Scientist: What surface does the binder cover on our target, an ACT domain-containing protein from unclassified Gemmatimonadota? Here are the sequences.

Target: MKQARTVTVRLEEELLTLGRACGVLRRHNLPIRDFAVVSNGHPGTWKLSCVIEAEDAALKGLVLQINNVIGVRETTVTPSFLSEVS

Starting binder, a 91-residue minibinder: NEEEELREEVLRLAKAVLRLARRLARKARRMSREDLREWERLKRELARFIEEMEEEEEPEDGPNYNEILRAKYEALRRVARKIERLEAAAQ

Predicted structure:
């Protein structure tokens, strides 16, 4: 069963790290929306976030591959139903 | 095809930023040791980024990923600004 989840990735502020994390996303070929990369209060890191509609197994595989990217510090997955309130 | 055009634009920008970085060689003598290390790092990073992006295979069927390409574009603009700051510091 597909559910919308927010995937948040904290990664080192480097062009290659971003490019490789984005490559993982592209290769998994999942529907994504609300993709954003921002600097926040953690020096030297970016926060990459997106909403993904996928089955649990596909999302788990994505998270494992993102965590294998050198420079990725943390990946979290949260339910997205609250983020649809705007 | 809009996604393919945006991908080409990102690659063109990456190559332009690398050329900008390479032209800073004219001022290398005036750069601090720390700035020289950062400059060399940025050049290697840009070259590798271009190589990996050119080698990346695209799925034949799948969602449009324009937001990812736009994020790559903005990251390249940040690198360009870093190079400009290095140039300014080199006087």
């Amino acid at each position: 069963m597909k559910q919308a989840r927010t995937v948040t990735v904290r990664l080192e502020e480097e062009l290659l790290t971003l490019g490789r994390a984005c490559g993982v996303l592209r290769r998994h070929n999942l529907p994504i929306r609300d993709f954003a990369v921002v600097s926040n209060g953690h020096p030297g890191t970016w926060k990459l976030s997106c909403v993904i509609e996928a089955e649990d197994a596909a999302l788990k595989g994505l998270v494992l591959q993102i965590n294998n990217v050198i420079g990725v510090r943390e990946t979290t997955v949260t339910p997205s139903f609250l983020s649809e309130v705007s | 095809n809009e996604e393919e055009e945006l991908r080409e634009e990102v690659l063109r920008l990456a190559k332009a930023v690398l050329r900008l970085a390479r032209r800073l060689a004219r001022k290398a003598r005036r750069m601090s040791r720390e700035d020289l290390r950062e400059w060399e790092r940025l050049k290697r990073e840009l070259a590798r980024f271009i190589e990996e992006m050119e080698e990346e295979e695209e799925p034949e069927d799948g969602p449009n990923y324009n937001e990812i390409l736009r994020a790559k574009y903005e990251a390249l603009r940040r690198v360009a600004r870093k190079i400009e700051r290095l140039e300014a510091a080199a006087q």

Colleague: It covers a helix running from target L15 to R27, the flanking loops and some neighbouring strand. Much of this surface is hydrophobic, with charged residues such as E14, R20 and R26 alongside. The binder meets it mainly through helices 2 and 3 and the loop between them. Every structure and outcome here comes from a model's assessment of the interface, not from measurement.

Scientist: Each step alters the parent, meaning the best design so far. Binder L76R: keep or toss?

Colleague: Toss; predicted binding worsens sharply. L76, in helix 3, rests against target L15, and with arginine there the binder cannot be placed reliably. A long, charged side chain probably suits that hydrophobic contact poorly.

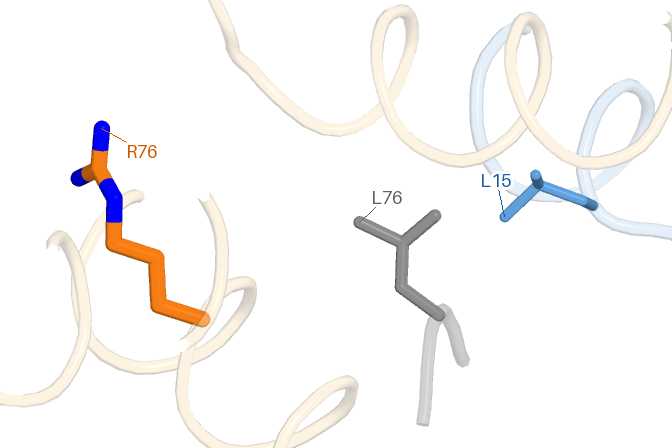
Binder L76R laid onto the parent's pose near target L15, with the old side chain gray, the new one orange and target residues blue. Throughout, dashed lines are the polar contacts of just the one model drawn; the text goes by what most predictions agree on, which may be fewer bonds.

Scientist: Is the N64G and E67P variant worse at binding than the parent?

Colleague: Yes, it is predicted to be worse. Binder loop position 64 has no lasting target contact either way. Position 67, in helix 3, still touches target F35, but binder P63 loses target P31. Glycine adds flexibility and proline restricts the backbone, so either could disturb the loop.

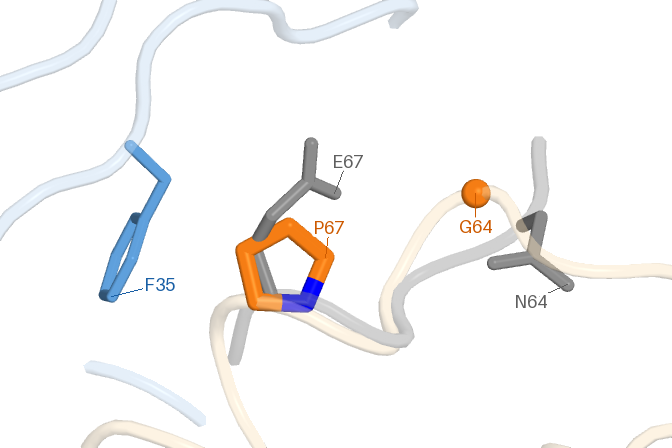
Binder E67P and N64G, with target F35.

Scientist: In which direction does R41K push binding?

Colleague: Nowhere much, by prediction, so the parent stays. Lysine preserves this helix 2 position's salt bridge to target E14, and either positive side chain seems adequate. Nearby, binder E45 loses some contact with target L15 and L16, while binder F49 and E52 gain some with target G19 and R20.

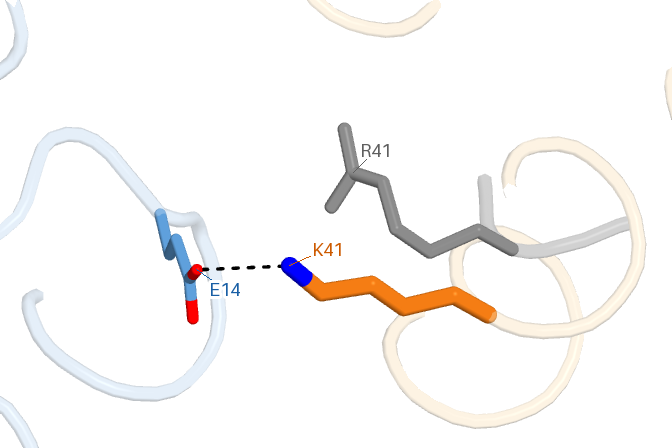
Binder R41K beside target E14.

Scientist: R48V: keep or toss?

Colleague: Either; computed binding is about the same, and the parent is retained. Binder R48, in helix 2, leans on target L16 near the like-charged target R20. Valine keeps the leucine contact and removes that charge, though binder E45 again loses some contacts. Arginine appears dispensable here.

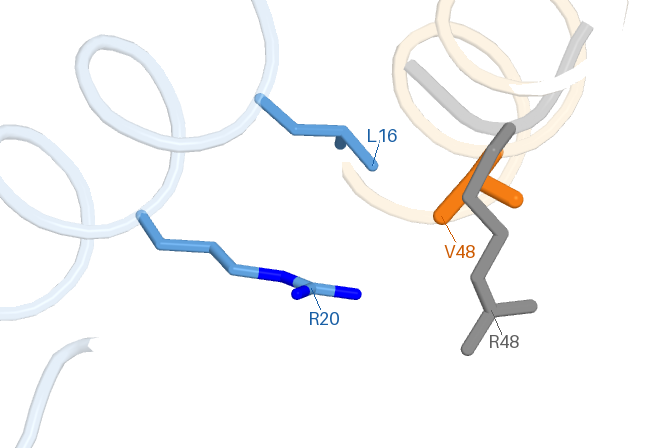
Binder R48V with target L16 and R20.

Scientist: Is the E58M and L76F variant worse than the parent?

Colleague: Yes, far worse in the prediction, with no trustworthy binding arrangement. Methionine cannot make the salt bridge from binder loop residue E58 to target R26, and phenylalanine brings extra bulk toward target L15. This step cannot separate the two.

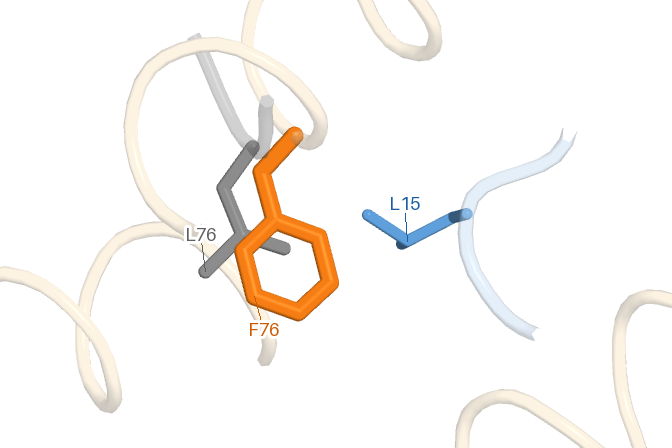
Binder L76F near target L15.

Scientist: Which way do P59M and Y65F push binding?

Colleague: Downward, in the model. Both lie in the binder's loop. Methionine loses the proline's contact with target N29. Phenylalanine still touches target R26, but loses I32 and the tyrosine's hydrogen bonds to the backbone of target L25 and L30. Binder N64 gains a hydrogen bond to the target I32 backbone, apparently too little compensation. The missing hydroxyl is a plausible cause, but so is the missing proline.

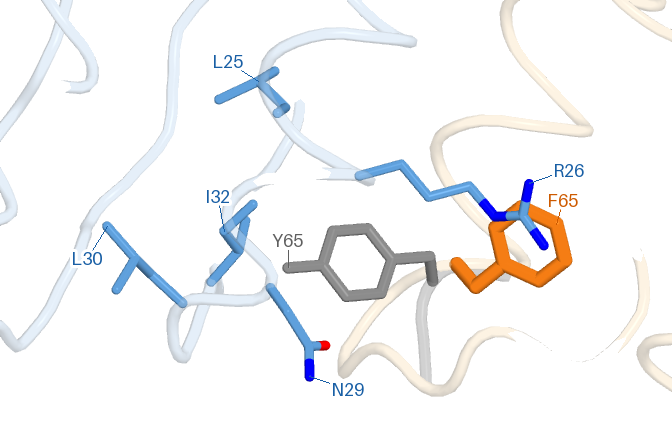
Binder Y65F with target L25, R26, N29, L30 and I32.

Scientist: E52K: keep or toss?

Colleague: Toss; expected binding falls steeply. Binder E52, in helix 2, forms a salt bridge with target R20, and the lysine variant finds no convincing placement. Reversing the charge probably turns attraction into repulsion.

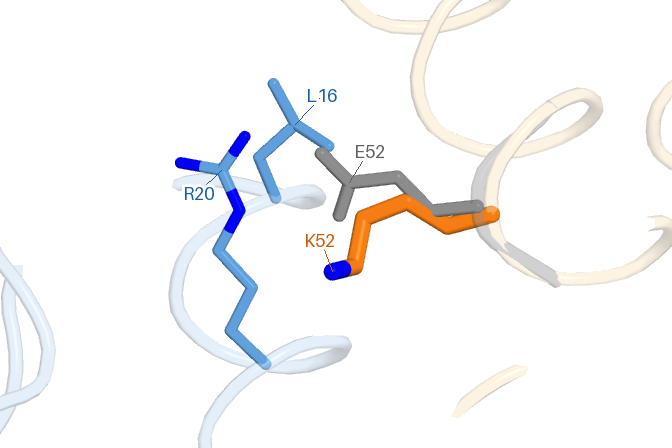
Binder E52K laid onto the parent's pose near target L16 and R20.

Scientist: Is the F49R and E52N variant worse than the parent?

Colleague: Yes, it is predicted to be much worse, and its position on the target is uncertain. Arginine replaces the helix 2 ring that covers target L15, while asparagine removes the charge that pairs with target R20. Either loss could be enough.

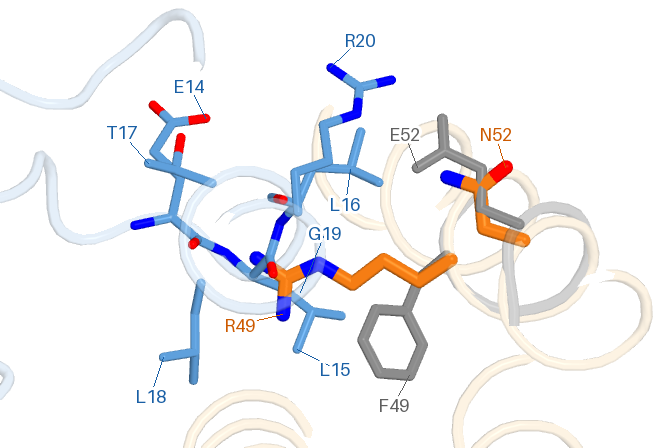
Binder F49R and E52N laid onto the parent's pose beside target E14 through R20.

Scientist: Where do R48Q and E58R take binding?

Colleague: Predicted binding stays about level, and so does our choice of parent. Glutamine keeps the contact with target L16 without a positive charge near R20. Binder R58 touches target R26, but trades a salt bridge for like charges. Binder F49 gains target G19, and binder E67 gains a hydrogen bond to the target D34 backbone. Effects may cancel, but the E58 bridge looks nonessential.

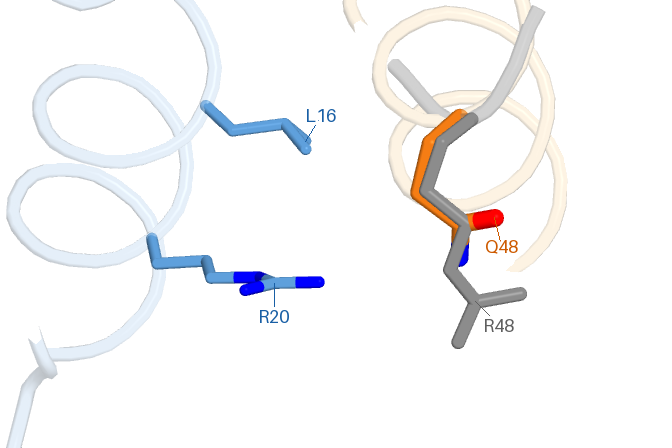
Binder R48Q with target L16 and R20.

Scientist: R48Y: keep or toss?

Colleague: Toss; modelled binding worsens. Tyrosine still touches target L16, binder F49 gains target G19, and binder E45 loses some contact with target L15 and L16. Similar shifts accompany harmless substitutions, so the contacts don't explain this drop. Perhaps a large ring fits less easily than valine or glutamine.

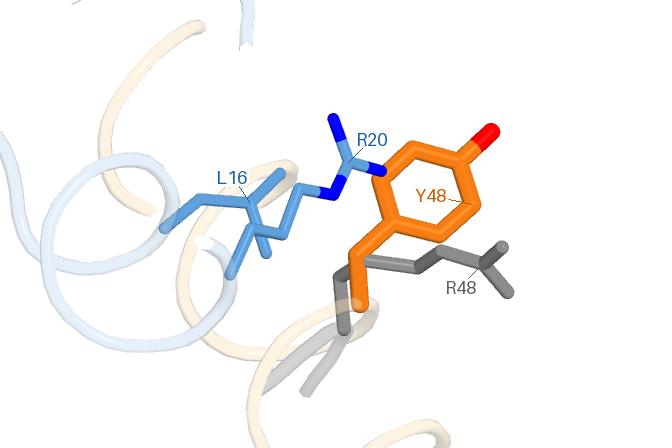
Binder R48Y with target L16 and R20.

Scientist: Is the R44F and K72L variant worse than the parent?

Colleague: No, it is predicted to be better, and it becomes the parent. Binder K72, in helix 3, only grazes target G19 and C22, whereas leucine nestles against L18 and C22. Binder F49 also gains target G19, and binder I68 gains target R26. Position 44, in helix 2, makes no consistent target contact before or after. Putting leucine against a hydrophobic patch is an appealing explanation, but neither substitution is tested alone.

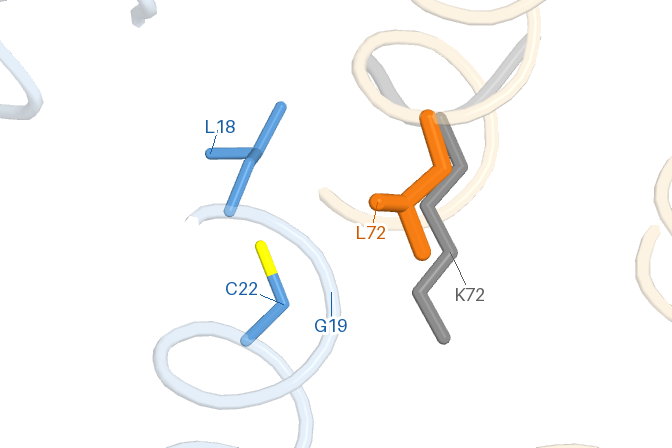
Binder K72L with target L18, G19 and C22.

Scientist: In which direction do R48H and A75F push binding?

Colleague: Far downward, by prediction. Histidine keeps the contact with target L16. Binder A75, in helix 3, just brushes target L15, L18 and W46; phenylalanine presses on all of them, plus E13 and E14. Meanwhile binder P59 loses target N29, and binder I68 loses target I32. The larger ring may wedge the surfaces apart, although histidine could contribute. More contact at one position need not mean a better fit.

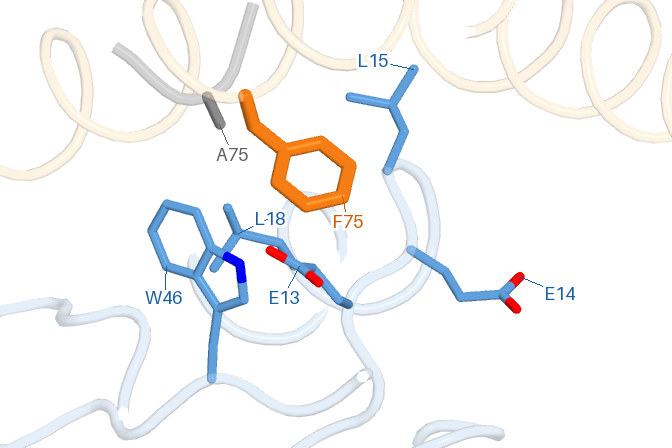
Binder A75F with target E13, E14, L15, L18 and W46.

Scientist: F49N: keep or toss?

Colleague: Toss; computed binding is far worse, with no dependable model of the complex. Binder F49 covers target L15 and G19. Glycine has no side chain, so a broad ring can lie close to the helix there. Small, polar asparagine probably cannot replace that hydrophobic cover.

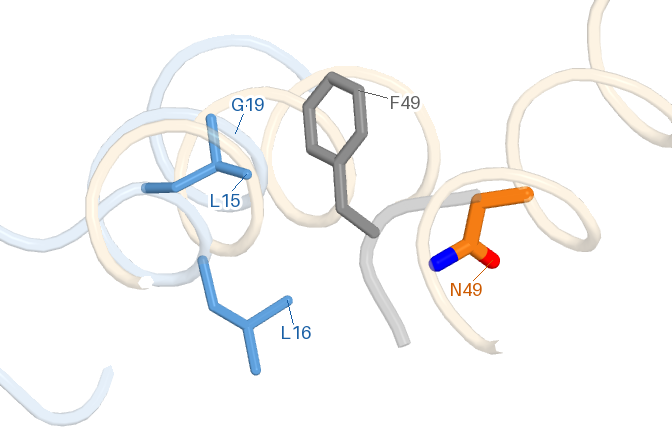
Binder F49N laid onto the parent's pose near target L15, L16 and G19.

Scientist: Is the E45Y and E52K variant worse than the parent?

Colleague: Yes, predicted binding is much worse, and the docking is unresolved. Binder E45, in helix 2, hydrogen-bonds to the backbone of target L15 and L16, despite the nearby negative charge of target E14. Tyrosine is unlikely to reproduce that. But E52K is damaging alone in the earlier parent, presumably by opposing target R20, so this says little about position 45.

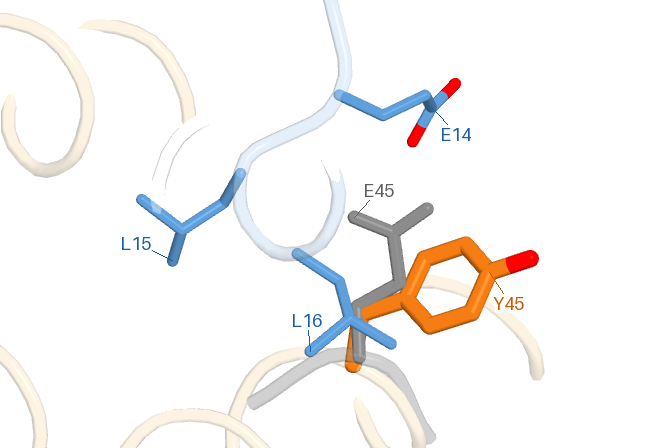
Binder E45Y with target E14, L15 and L16.

Scientist: Which way does L76F alone push binding?

Colleague: Steeply downward in the model, which finds no reliable placement. Phenylalanine is hydrophobic like the leucine it replaces, yet it fares badly, as arginine does. The contact with target L15 seems to depend on size and shape too.

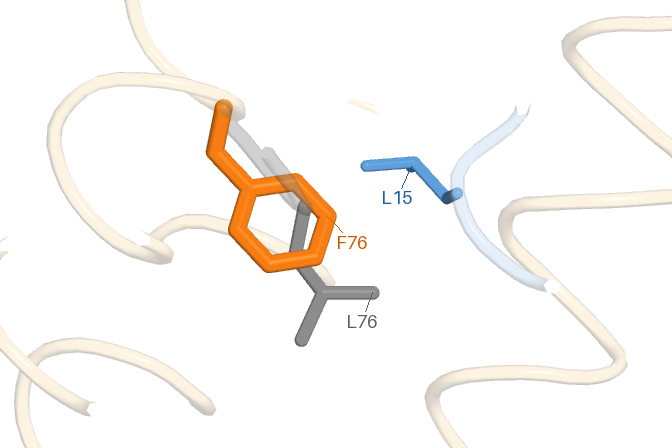
Binder L76F beside target L15.

Scientist: E3Q with R7E: keep or toss?

Colleague: Toss; predicted binding drops greatly, and the binder's placement becomes doubtful. Both are in helix 1. In this parent, binder E3 has no stable target contact and binder R7 lies near target R26. Making position 7 negative looks attractive, so the contacts don't explain the outcome. The pair might disturb the binder's own fold.

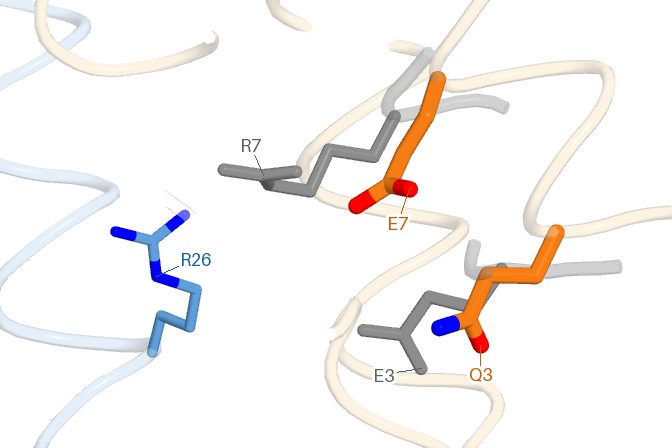
Binder R7E and E3Q, with target R26.

Scientist: Is the A71M variant worse than the parent?

Colleague: Yes, far worse by prediction. This helix 3 position touches target F35 as either alanine or methionine, so no lost contact accounts for it. The space may simply be too shallow for a long side chain.

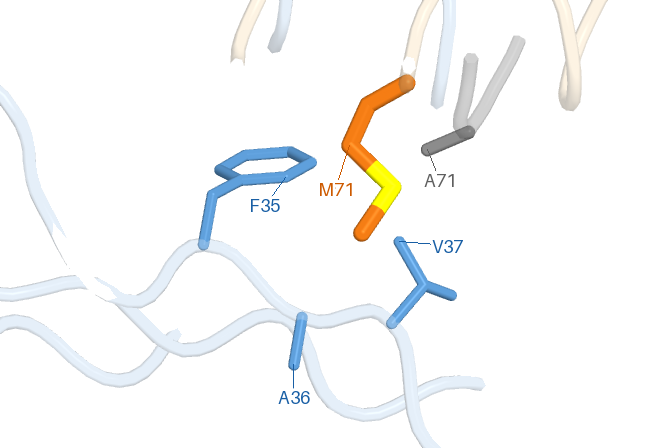
Binder A71M with target F35, A36 and V37.

Scientist: In which direction does L69F push binding?

Colleague: Upward, in the prediction, so it is carried forward. Binder L69, in helix 3, has no persistent target contact, but phenylalanine reaches target R26. An aromatic ring can lie against arginine's chain or its flat, charged tip, which may outweigh binder P59 losing target N29.

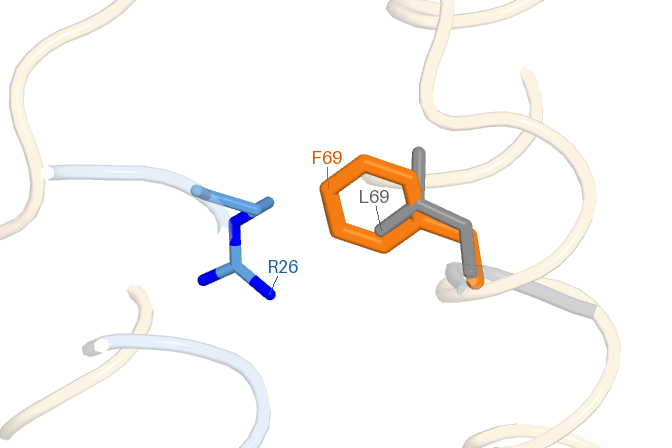
Binder L69F beside target R26.

Scientist: Which design is best overall?

Colleague: The one carrying R44F, K72L and L69F. It is predicted to bind far better than the start, with a confidently modelled interface.

Final binder: NEEEELREEVLRLAKAVLRLARRLARKARRMSREDLREWERLKFELARFIEEMEEEEEPEDGPNYNEIFRALYEALRRVARKIERLEAAAQ

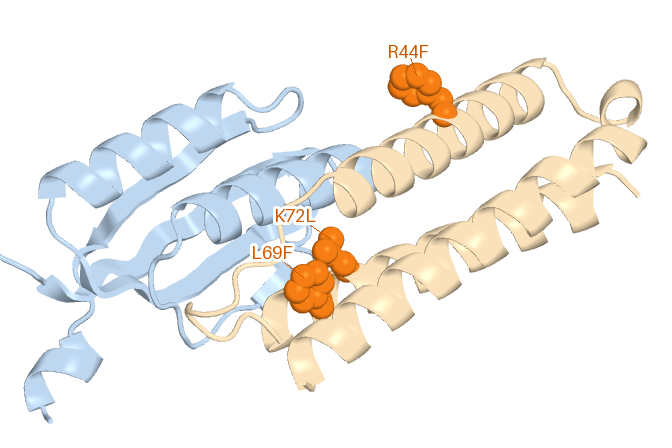
The final complex, with the target pale blue, the binder pale orange and side chains that differ from the start as orange spheres.

Scientist: So what does this target want from a binder?

Colleague: The predictions favor closely fitted hydrophobic side chains along the target helix: binder F49 over target L15 and G19, binder L76 against L15, and binder I68 among C22, L25, R26, I32 and F35. They also favor an aromatic ring at binder 69 beside target R26, and leucine at 72 against target L18 and C22, though its evidence is shared with F44.

For polar contacts, they favor a negative charge at binder 52 facing target R20. Binder E45 and Y65 supply hydrogen bonds to the target backbone and are sensible to retain, though neither is tested alone. Position 41 accepts lysine, and 48 tolerates valine but not tyrosine.

The predictions argue against a positive charge at binder 52, a polar residue at 49, and extra bulk at 71, 76 and probably 75. They also suggest caution in altering the binder's loop or helix 1, even where direct contacts are sparse.